Designing a nanobody against a Streptomyces Asp23/Gls24 protein

A surface that mixes oily and charged side chains poses an awkward chemical problem. A binder has to cover the hydrophobic groups without stranding nearby charges away from water or pressing like charges together. The site studied here, formed by helices and adjoining loops of a Streptomyces envelope stress response protein of the Asp23/Gls24 family, was such a surface.

The target sequence was: MSTDVTERPPVRERGATTVADRVVAKISAQAAKEALGGVPEGGHRPHASVVVHRDAARISVSLELDYPTDVGRRCGAVRARVRGRVEELVGMEVHEVAVHVERLHSPRTAPAARKGRLA

The starting nanobody was: QVQLQESGGGLVQAGGSLRLSCAVSGITFSIYNMYWYRQAPGKQRELVAIITDDGDPIYADSAKGRFTISRDNTKNTVYLQMDNLKPEDTAVYYCNAKYRRLNYWGQGTQVTVSS

Predicted structure:
């Protein structure tokens, strides 16, 4: 029987850090907004949920887009920016970024600018 | 030759305020993302706040609404204003600077909040 465990500290602090999942989610949502260049008029800011397991993150981002637009390209830009900012800011490996487009905003859905015009 | 020096810690009663400063030398401060972490005895060092090189703050839930991170690029200094302090805020607070693969830490400043 080795007695090494009783002779050494059971856990060695070597500068280990922790970053809460909600912080990673906030970083992800901000990065998504940056990749989109803003928020659609009348829309909501992107939001994210994050699961961290064994120091790797799986990120789900929900967002809204103006239409018409190249949805595939914009979602690709969001995925790339989210991964990059999370890795840059917190040094955490990102296993997946799933992007969900919840709503498309058409110019024809804009509120009537003049109430006297009924179309 | 890179140096991060925290100051402003100390003993304060619950409900009180402190302002931490971290003076940075030996780097091009303006391109670094700046961080405050804290470590209570027996716990892991946890993130409190980030301020990006563009000046955008990000807060952990424990800090939201009570702490304000800021930076002054002309003085190469990052600040943490801590208001409405609670005993659970007692920790050593560390300044951290990151740019790409470069990662620098300060020595820490003790904050003790008495009830």
């Amino acid at each position: 029987m080795s007695t090494d465990v009783t002779e050494r500290p059971p856990v060695r602090e070597r500068g280990a850090t922790t970053v809460a999942d909600r912080v990673v989610a906030k970083i992800s949502a901000q990065a998504a907004k940056e990749a989109l260049g803003g928020v659609p008029e009348g829309g909501h800011r992107p939001h994210a949920s994050v699961v961290v397991h064994r120091d790797a993150a799986r990120i789900s981002v929900s967002l809204e887009l103006d239409y018409p637009t190249d949805v595939g390209r914009r979602c690709g830009a969001v995925r790339a920016r989210v991964r990059g900012r999370v890795e840059e800011l917190v040094g955490m490996e990102v296993h997946e970024v799933a992007v969900h487009v919840e709503r498309l905003h058409s110019p024809r859905t804009a509120p009537a600018a003049r109430k006297g015009r009924l179309a | 030759q890179v140096q991060l020096q925290e100051s402003g810690g100390g003993l304060v009663q619950a409900g009180g305020s402190l302002r931490l400063s971290c003076a940075v030398s030996g780097i091009t401060f303006s391109i670094y993302n700046m961080y405050w972490y804290r470590q209570a005895p027996g716990k892991q060092r946890e993130l409190v706040a980030i301020i990006t090189d563009d000046g955008d703050p990000i807060y952990a839930d424990s800090a939201k609404g009570r702490f304000t991170i800021s930076r002054d690029n002309t003085k190469n200094t990052v600040y943490l204003q801590m208001d409405n302090l609670k005993p659970e805020d007692t920790a050593v607070y560390y300044c951290n600077a990151k740019y790409r693969r470069l990662n620098y830490w300060g020595q820490g400043t003790q904050v003790t909040v008495s009830s």

Residues are numbered sequentially along each chain, not by an antibody convention. All structures and binding effects described here are model predictions, and none is an experimental finding.

At the start, the nanobody's framework residues R45 and L47 made backbone hydrogen bonds with target T18, and its D61 formed salt bridges with target R22 and K26. Its CDR1 and CDR2 loops met the helices around target I27 and L89. Each trial mutated the baseline, meaning the best design so far, and all mutations were in the binder.

In trial 1, Y35W+D56Y+I58G was evaluated for binding, and the prediction was strongly unfavorable. Y35 in CDR1 had rested on target L89 and hydrogen-bonded to its backbone. In CDR2, D56 had sat near the like charge of target E34, and I58 had lain against target I27. The variant had no reliable bound structure. A larger ring at 35 or the missing side chain at 58 could have been responsible, but neither was isolated.

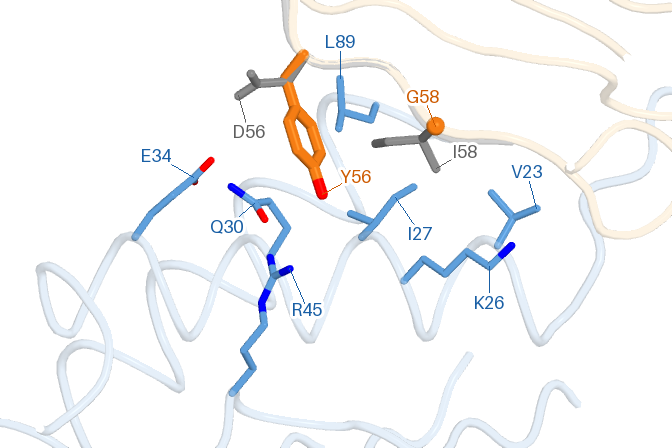
D56Y and I58G overlaid on the earlier pose near target K26, I27, Q30 and E34, with old side chains gray, new ones orange and target residues blue. In every panel, a dashed line is a polar contact in that particular model; only those that persist from model to model count as bonds in the text.

For predicted binding, I50L+Y99R was beneficial in trial 2. I50 in CDR2 had grazed target V23 and I27, whereas leucine grazed I27 and L89. Position 99 in CDR3 made no lasting contact with either side chain, and binder L47 lost its packing on target V23. These contacts did not explain the gain. Both mutations entered the baseline.

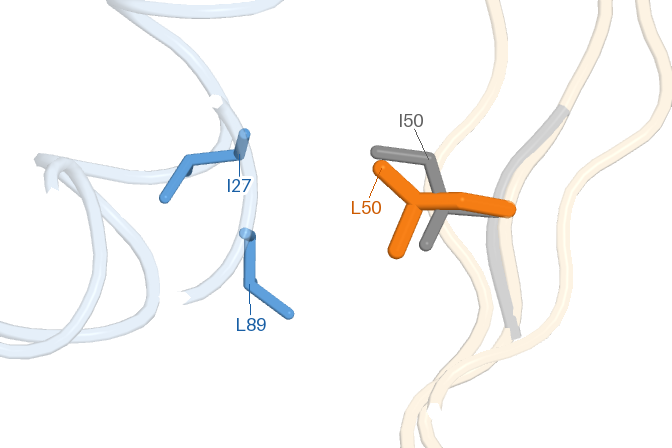
I50L beside target I27 and L89, with the old binder overlaid on the new pose.

The computed outcome for N103D in trial 3 was a wash. Neither the amide nor the acid at this CDR3 position held a contact with the target, so the added charge presumably had little to act on. The baseline stayed.

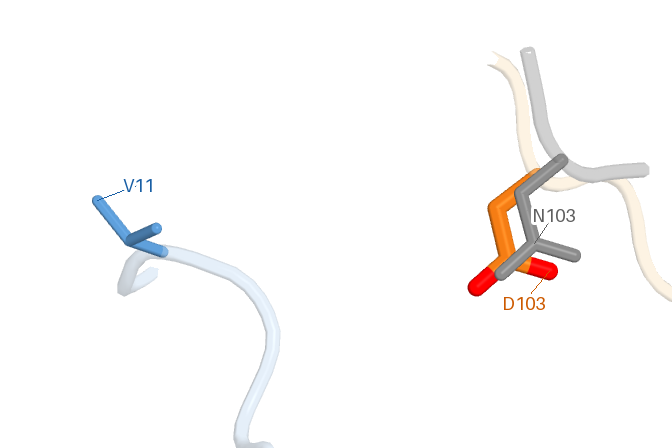
N103D with target V11.

Trial 4, D56S+K98Y+N103K, was flagged as probably making no difference to predicted affinity. Serine removed the acid near target E34 but made no steady contact. In CDR3, K98 had only brushed target L89, while tyrosine packed against E88 and L89, and K103 just reached target T6. The pose shifted, and binder R45 lost a backbone hydrogen bond to target A16. Gains and losses may have cancelled, and nothing was kept.

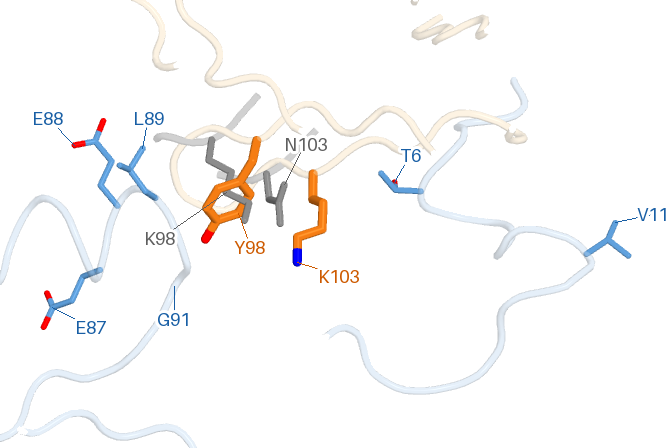
K98Y and N103K with target T6, E88, L89 and G91.

With Y35N+T52S+Y59N in trial 5, the nanobody ranked far below the baseline in predicted binding. Y35 and the CDR2 residue T52 had both leaned on target L89, and the backbone of Y59 had hydrogen-bonded to target K26. No dependable pose emerged. Shrinking two neighbors of L89 may have left that leucine poorly covered, although the change at 59 could also have mattered.

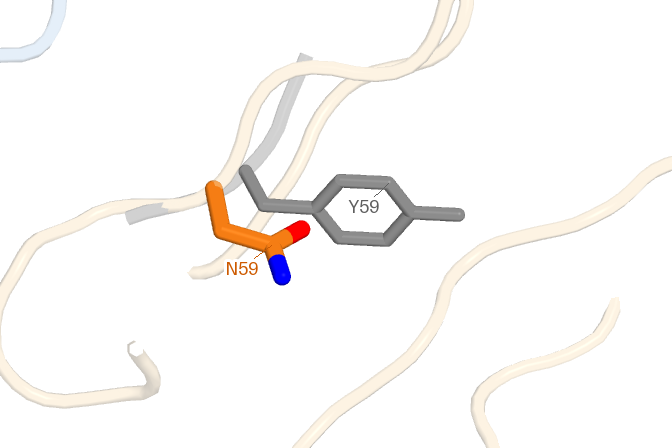
Y59N, with no target residue close enough to be drawn.

Trial 6 tested N33D+L50I+N103Q, and the computed verdict was strongly unfavorable. N33 in CDR1 had hydrogen-bonded to target E88 and packed on L89, L50 had made light contacts, and N103 none that lasted. The variant could not be placed with confidence. Aspartate at 33 would face another carboxylate, a plausible liability, though it was not tested alone.

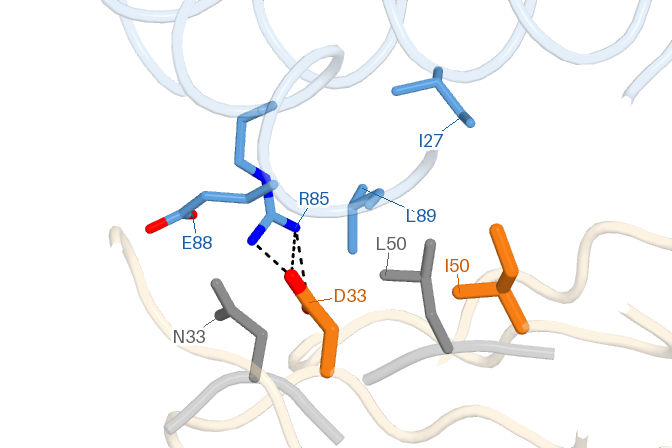
N33D and L50I with target I27, R85, E88 and L89.

In trial 7, N33Y+D54N+I58M was predicted to be very harmful to binding, and the complex became uncertain. Tyrosine replaced the small amide that had bonded to target E88, and flexible methionine replaced the branched side chain lying on target K26 and I27. D54 in CDR2 had only skimmed target R85. The better-engaged positions, 33 and 58, were the likelier sources of trouble.

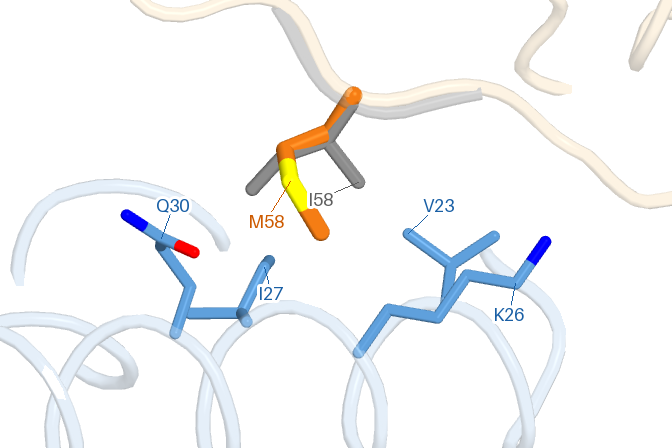
I58M overlaid on the earlier pose, with target V23, K26, I27 and Q30.

The modelled outcome for T52W+D56Y+N103V in trial 8 was a large loss. T52 had packed on target L89, D56 had been near target E34, and N103 had been free of steady contacts. No convincing pose remained. Tryptophan may have been too large for the space beside L89, but the three effects could not be separated.

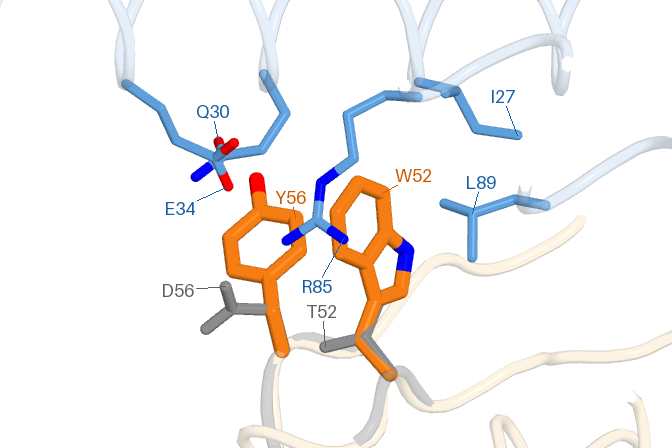
T52W and D56Y overlaid on the earlier pose, with target I27, Q30, E34, R85 and L89.

Trial 9, N33K+Y35I, was flagged for a possible loss of predicted affinity. K33 turned the hydrogen bond with target E88 into a salt bridge and packed on R85, E88 and L89, but its charge lay close to that of R85. I35 gave up tyrosine's hydrogen bond and barely reached L89. The pose shifted, adding some packing elsewhere but bringing binder D54 near target E34. The new salt bridge apparently could not pay for these costs.

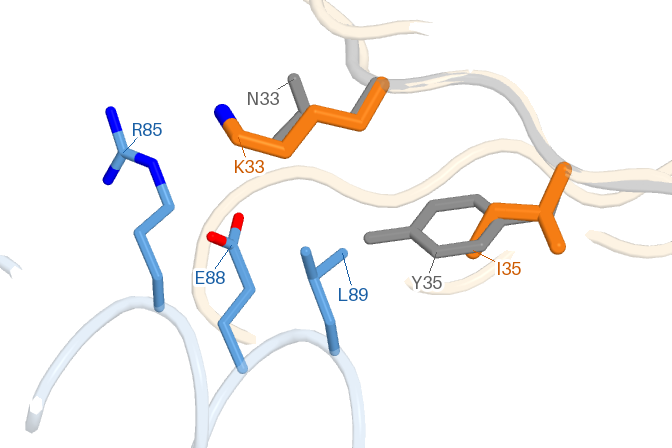
N33K and Y35I with target R85, E88 and L89, the old binder overlaid on the new pose.

With L50W in trial 10, the nanobody fell far below the baseline in predicted binding. Leucine had touched target I27 and L89 only lightly, yet tryptophan left no trustworthy pose. Light contact evidently did not mean room for a large, rigid ring.

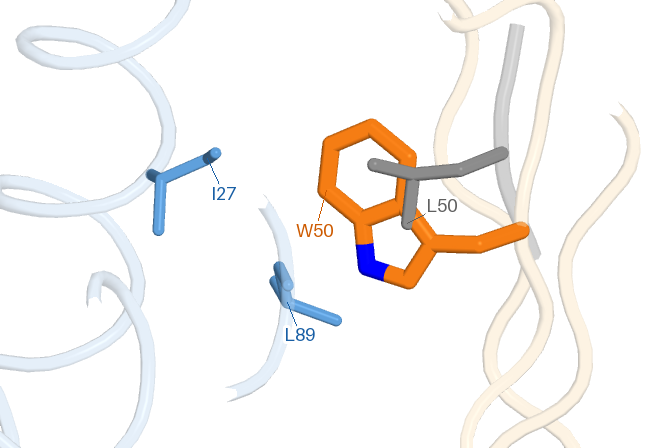
L50W with target I27 and L89.

Trial 11 evaluated the reversion L50I, and the prediction was unfavorable. Isoleucine grazed the same target residues, I27 and L89, but the pose shifted. The two side chains are isomers, so branching next to the backbone may have suited this space less well. This supported a contribution from leucine in trial 2 and left that of R99 unknown.

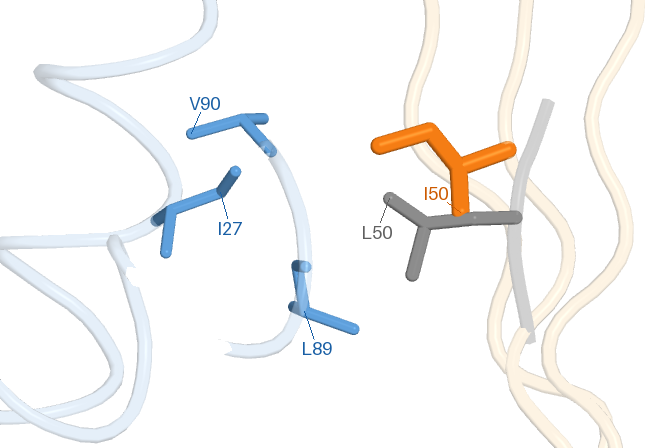
L50I with target I27, L89 and V90.

For modelled binding, Y35H+L50M was severely harmful in trial 12. Histidine offered a shorter, more polar ring where tyrosine had packed and hydrogen-bonded at target L89, and methionine replaced the leucine near I27 and L89. No bound arrangement could be trusted. Either change might have disturbed the fit around L89.

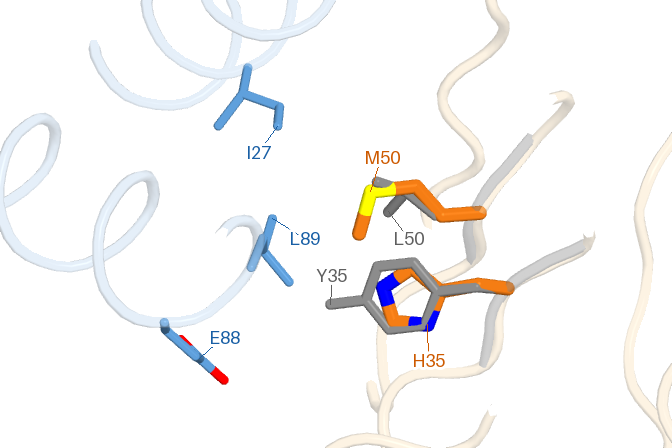
Y35H and L50M overlaid on the earlier pose, with target I27, E88 and L89.

The predicted outcome for I58T in trial 13 was a loss. Isoleucine had packed against target K26 and I27, whereas threonine merely brushed them and V23. Threonine keeps the branch but is shorter and more polar, which suggested that this patch rewarded hydrophobic reach.

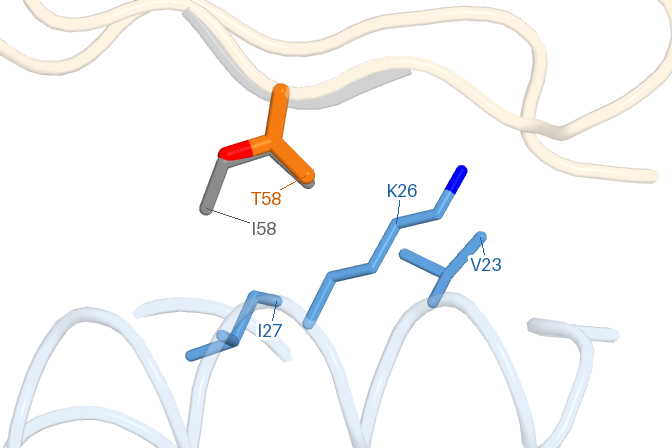
I58T with target V23, K26 and I27.

Trial 14, D56E+I58T, was flagged as likely to leave computed affinity about level. E56 packed on target Q30 and no longer showed the close approach to E34, T58 packed only on target K26, and binder Q44 gained contact with target T18. Since I58T alone had been a loss, glutamate appeared to compensate, perhaps because its extra length moved the charge and supplied packing. The baseline was unchanged.

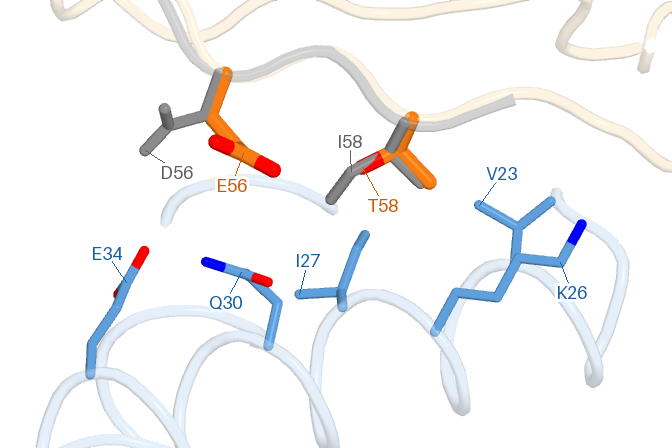
D56E and I58T with target K26, I27, Q30 and E34.

With Y35L+K98R+L102A in trial 15, the nanobody ranked above the baseline in predicted binding. L35 lost tyrosine's hydrogen bond to the backbone of target L89 and only skimmed that residue. R98, however, bonded to that backbone and packed on L89 and V90, where lysine had hardly touched L89. Position 102 in CDR3 had no steady contact before or after. Target R85 gained a hydrogen bond from binder N33 and a salt bridge from binder D53. Arginine may have taken over tyrosine's role, though no mutation was isolated. All three were carried forward.

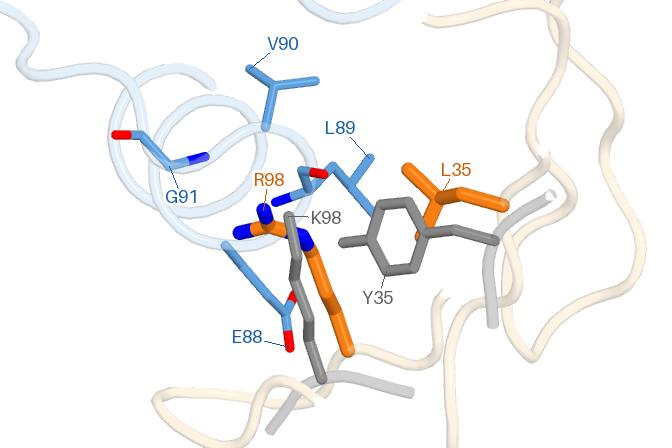
K98R and Y35L with target E88, L89, V90 and G91.

In trial 16, N33I+R100I was assessed for binding, and the prediction was strongly unfavorable. N33 had hydrogen-bonded to target R85 and packed on L89, and the backbone of R100 in CDR3 had bonded to target E88. The variant found no credible pose. Isoleucine cannot make a side-chain hydrogen bond at 33, and its branching may have disturbed the loop at 100.

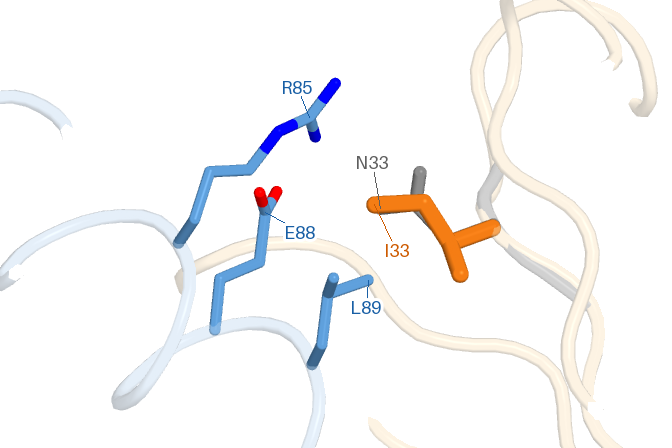
N33I overlaid on the earlier pose, with target R85, E88 and L89.

For predicted binding, D56Y was beneficial in trial 17 and joined the baseline. Aspartate had by then hydrogen-bonded to target Q30 but still lay near E34. Tyrosine kept a hydrogen bond to Q30, added packing against it and removed the like charge, a plausible basis for the gain. The same mutation had appeared in trials 1 and 8, so those losses probably reflected its companions or the earlier background.

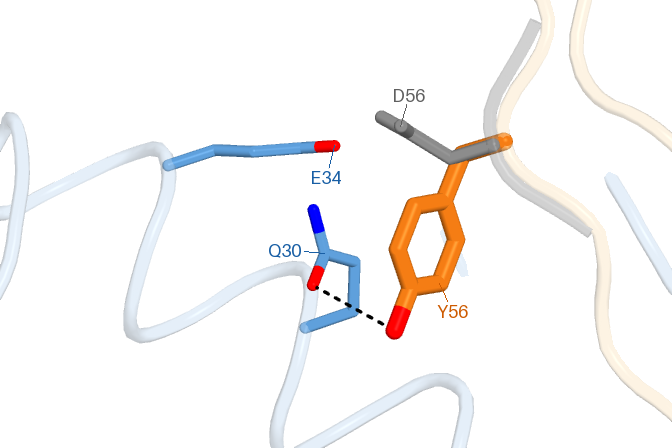
D56Y with target Q30 and E34.

The computed outcome for N33F+D54N+I58T in trial 18 was a loss. F33 extended packing from target L89 to R85 and E88, and N54 exchanged a repulsion with target E34 for hydrogen bonds to E34 and R85. T58 again only brushed V23, K26 and I27. The pose shifted, and despite new packing elsewhere, binder R45 lost its backbone hydrogen bonds to target A16 and T18, while Q44 left T18. The local gains seemed to be outweighed at position 58 and along the framework.

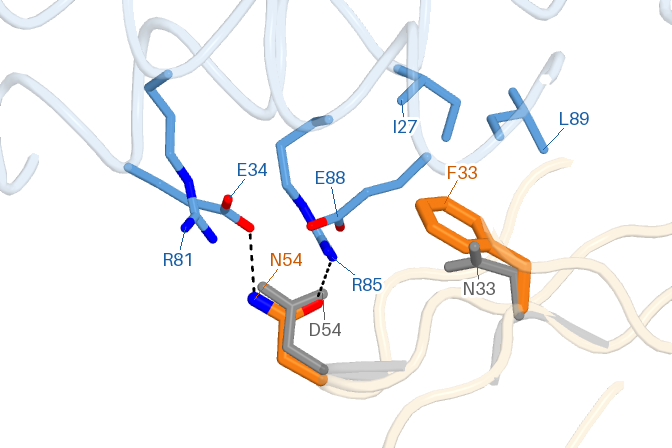
N33F and D54N with target E34, R85, E88 and L89, the old binder overlaid on the new pose.

Trial 19, D54G+R98Y, was flagged for a large loss of predicted affinity. Glycine removed the acid near target E34 and made no lasting contact. Y98 packed on target E88, L89 and G91 but lacked arginine's hydrogen bond to L89 and its contact with V90, and binder R100 lost its backbone bond to E88. Tyrosine at 98 had been tolerated in trial 4, when Y35 was present, so a bond to the L89 backbone from one position or the other may have mattered. A cost from glycine could not be excluded.

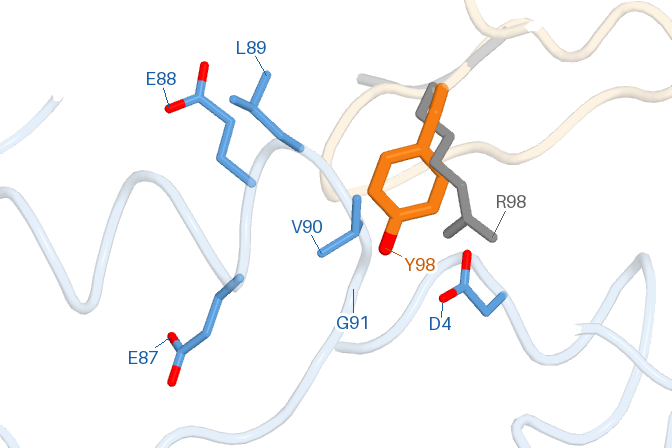
R98Y with target E88, L89, V90 and G91, the old binder overlaid on the new pose.

The best design overall came from trial 17 and carried Y35L+I50L+D56Y+K98R+Y99R+L102A. It ranked far above the start in predicted binding, with a confidently modelled interface.

Its sequence was: QVQLQESGGGLVQAGGSLRLSCAVSGITFSIYNMLWYRQAPGKQRELVALITDDGYPIYADSAKGRFTISRDNTKNTVYLQMDNLKPEDTAVYYCNARRRRANYWGQGTQVTVSS

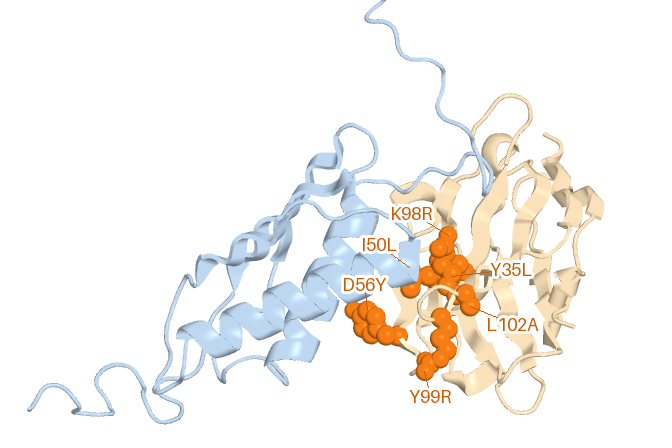
The final complex, with the target pale blue, the binder pale orange and side chains that differ from the start shown as orange spheres.

The predictions favored a binder that held the target's A16 to T18 loop through backbone hydrogen bonds from R45 and L47, and met target R22 and K26 with an acid at 61. Near target I27, they favored medium-sized aliphatic side chains, leucine at 50 and isoleucine at 58. At 56 they favored tyrosine, which both packed on and hydrogen-bonded to target Q30. Around target E88, L89 and V90, the preferred arrangement combined asparagine at 33, a backbone hydrogen bond from R100, and arginine at 98 bonding to the L89 backbone, with leucine at 35.

The predictions argued against tryptophan or isoleucine at 50, threonine alone at 58, and an acid close to target E34 at 56. More tentatively, since these changes always came with others, they discouraged replacing N33 or T52, leaving the L89 backbone without a partner, and accepting extra local packing at the expense of the framework's backbone hydrogen bonds.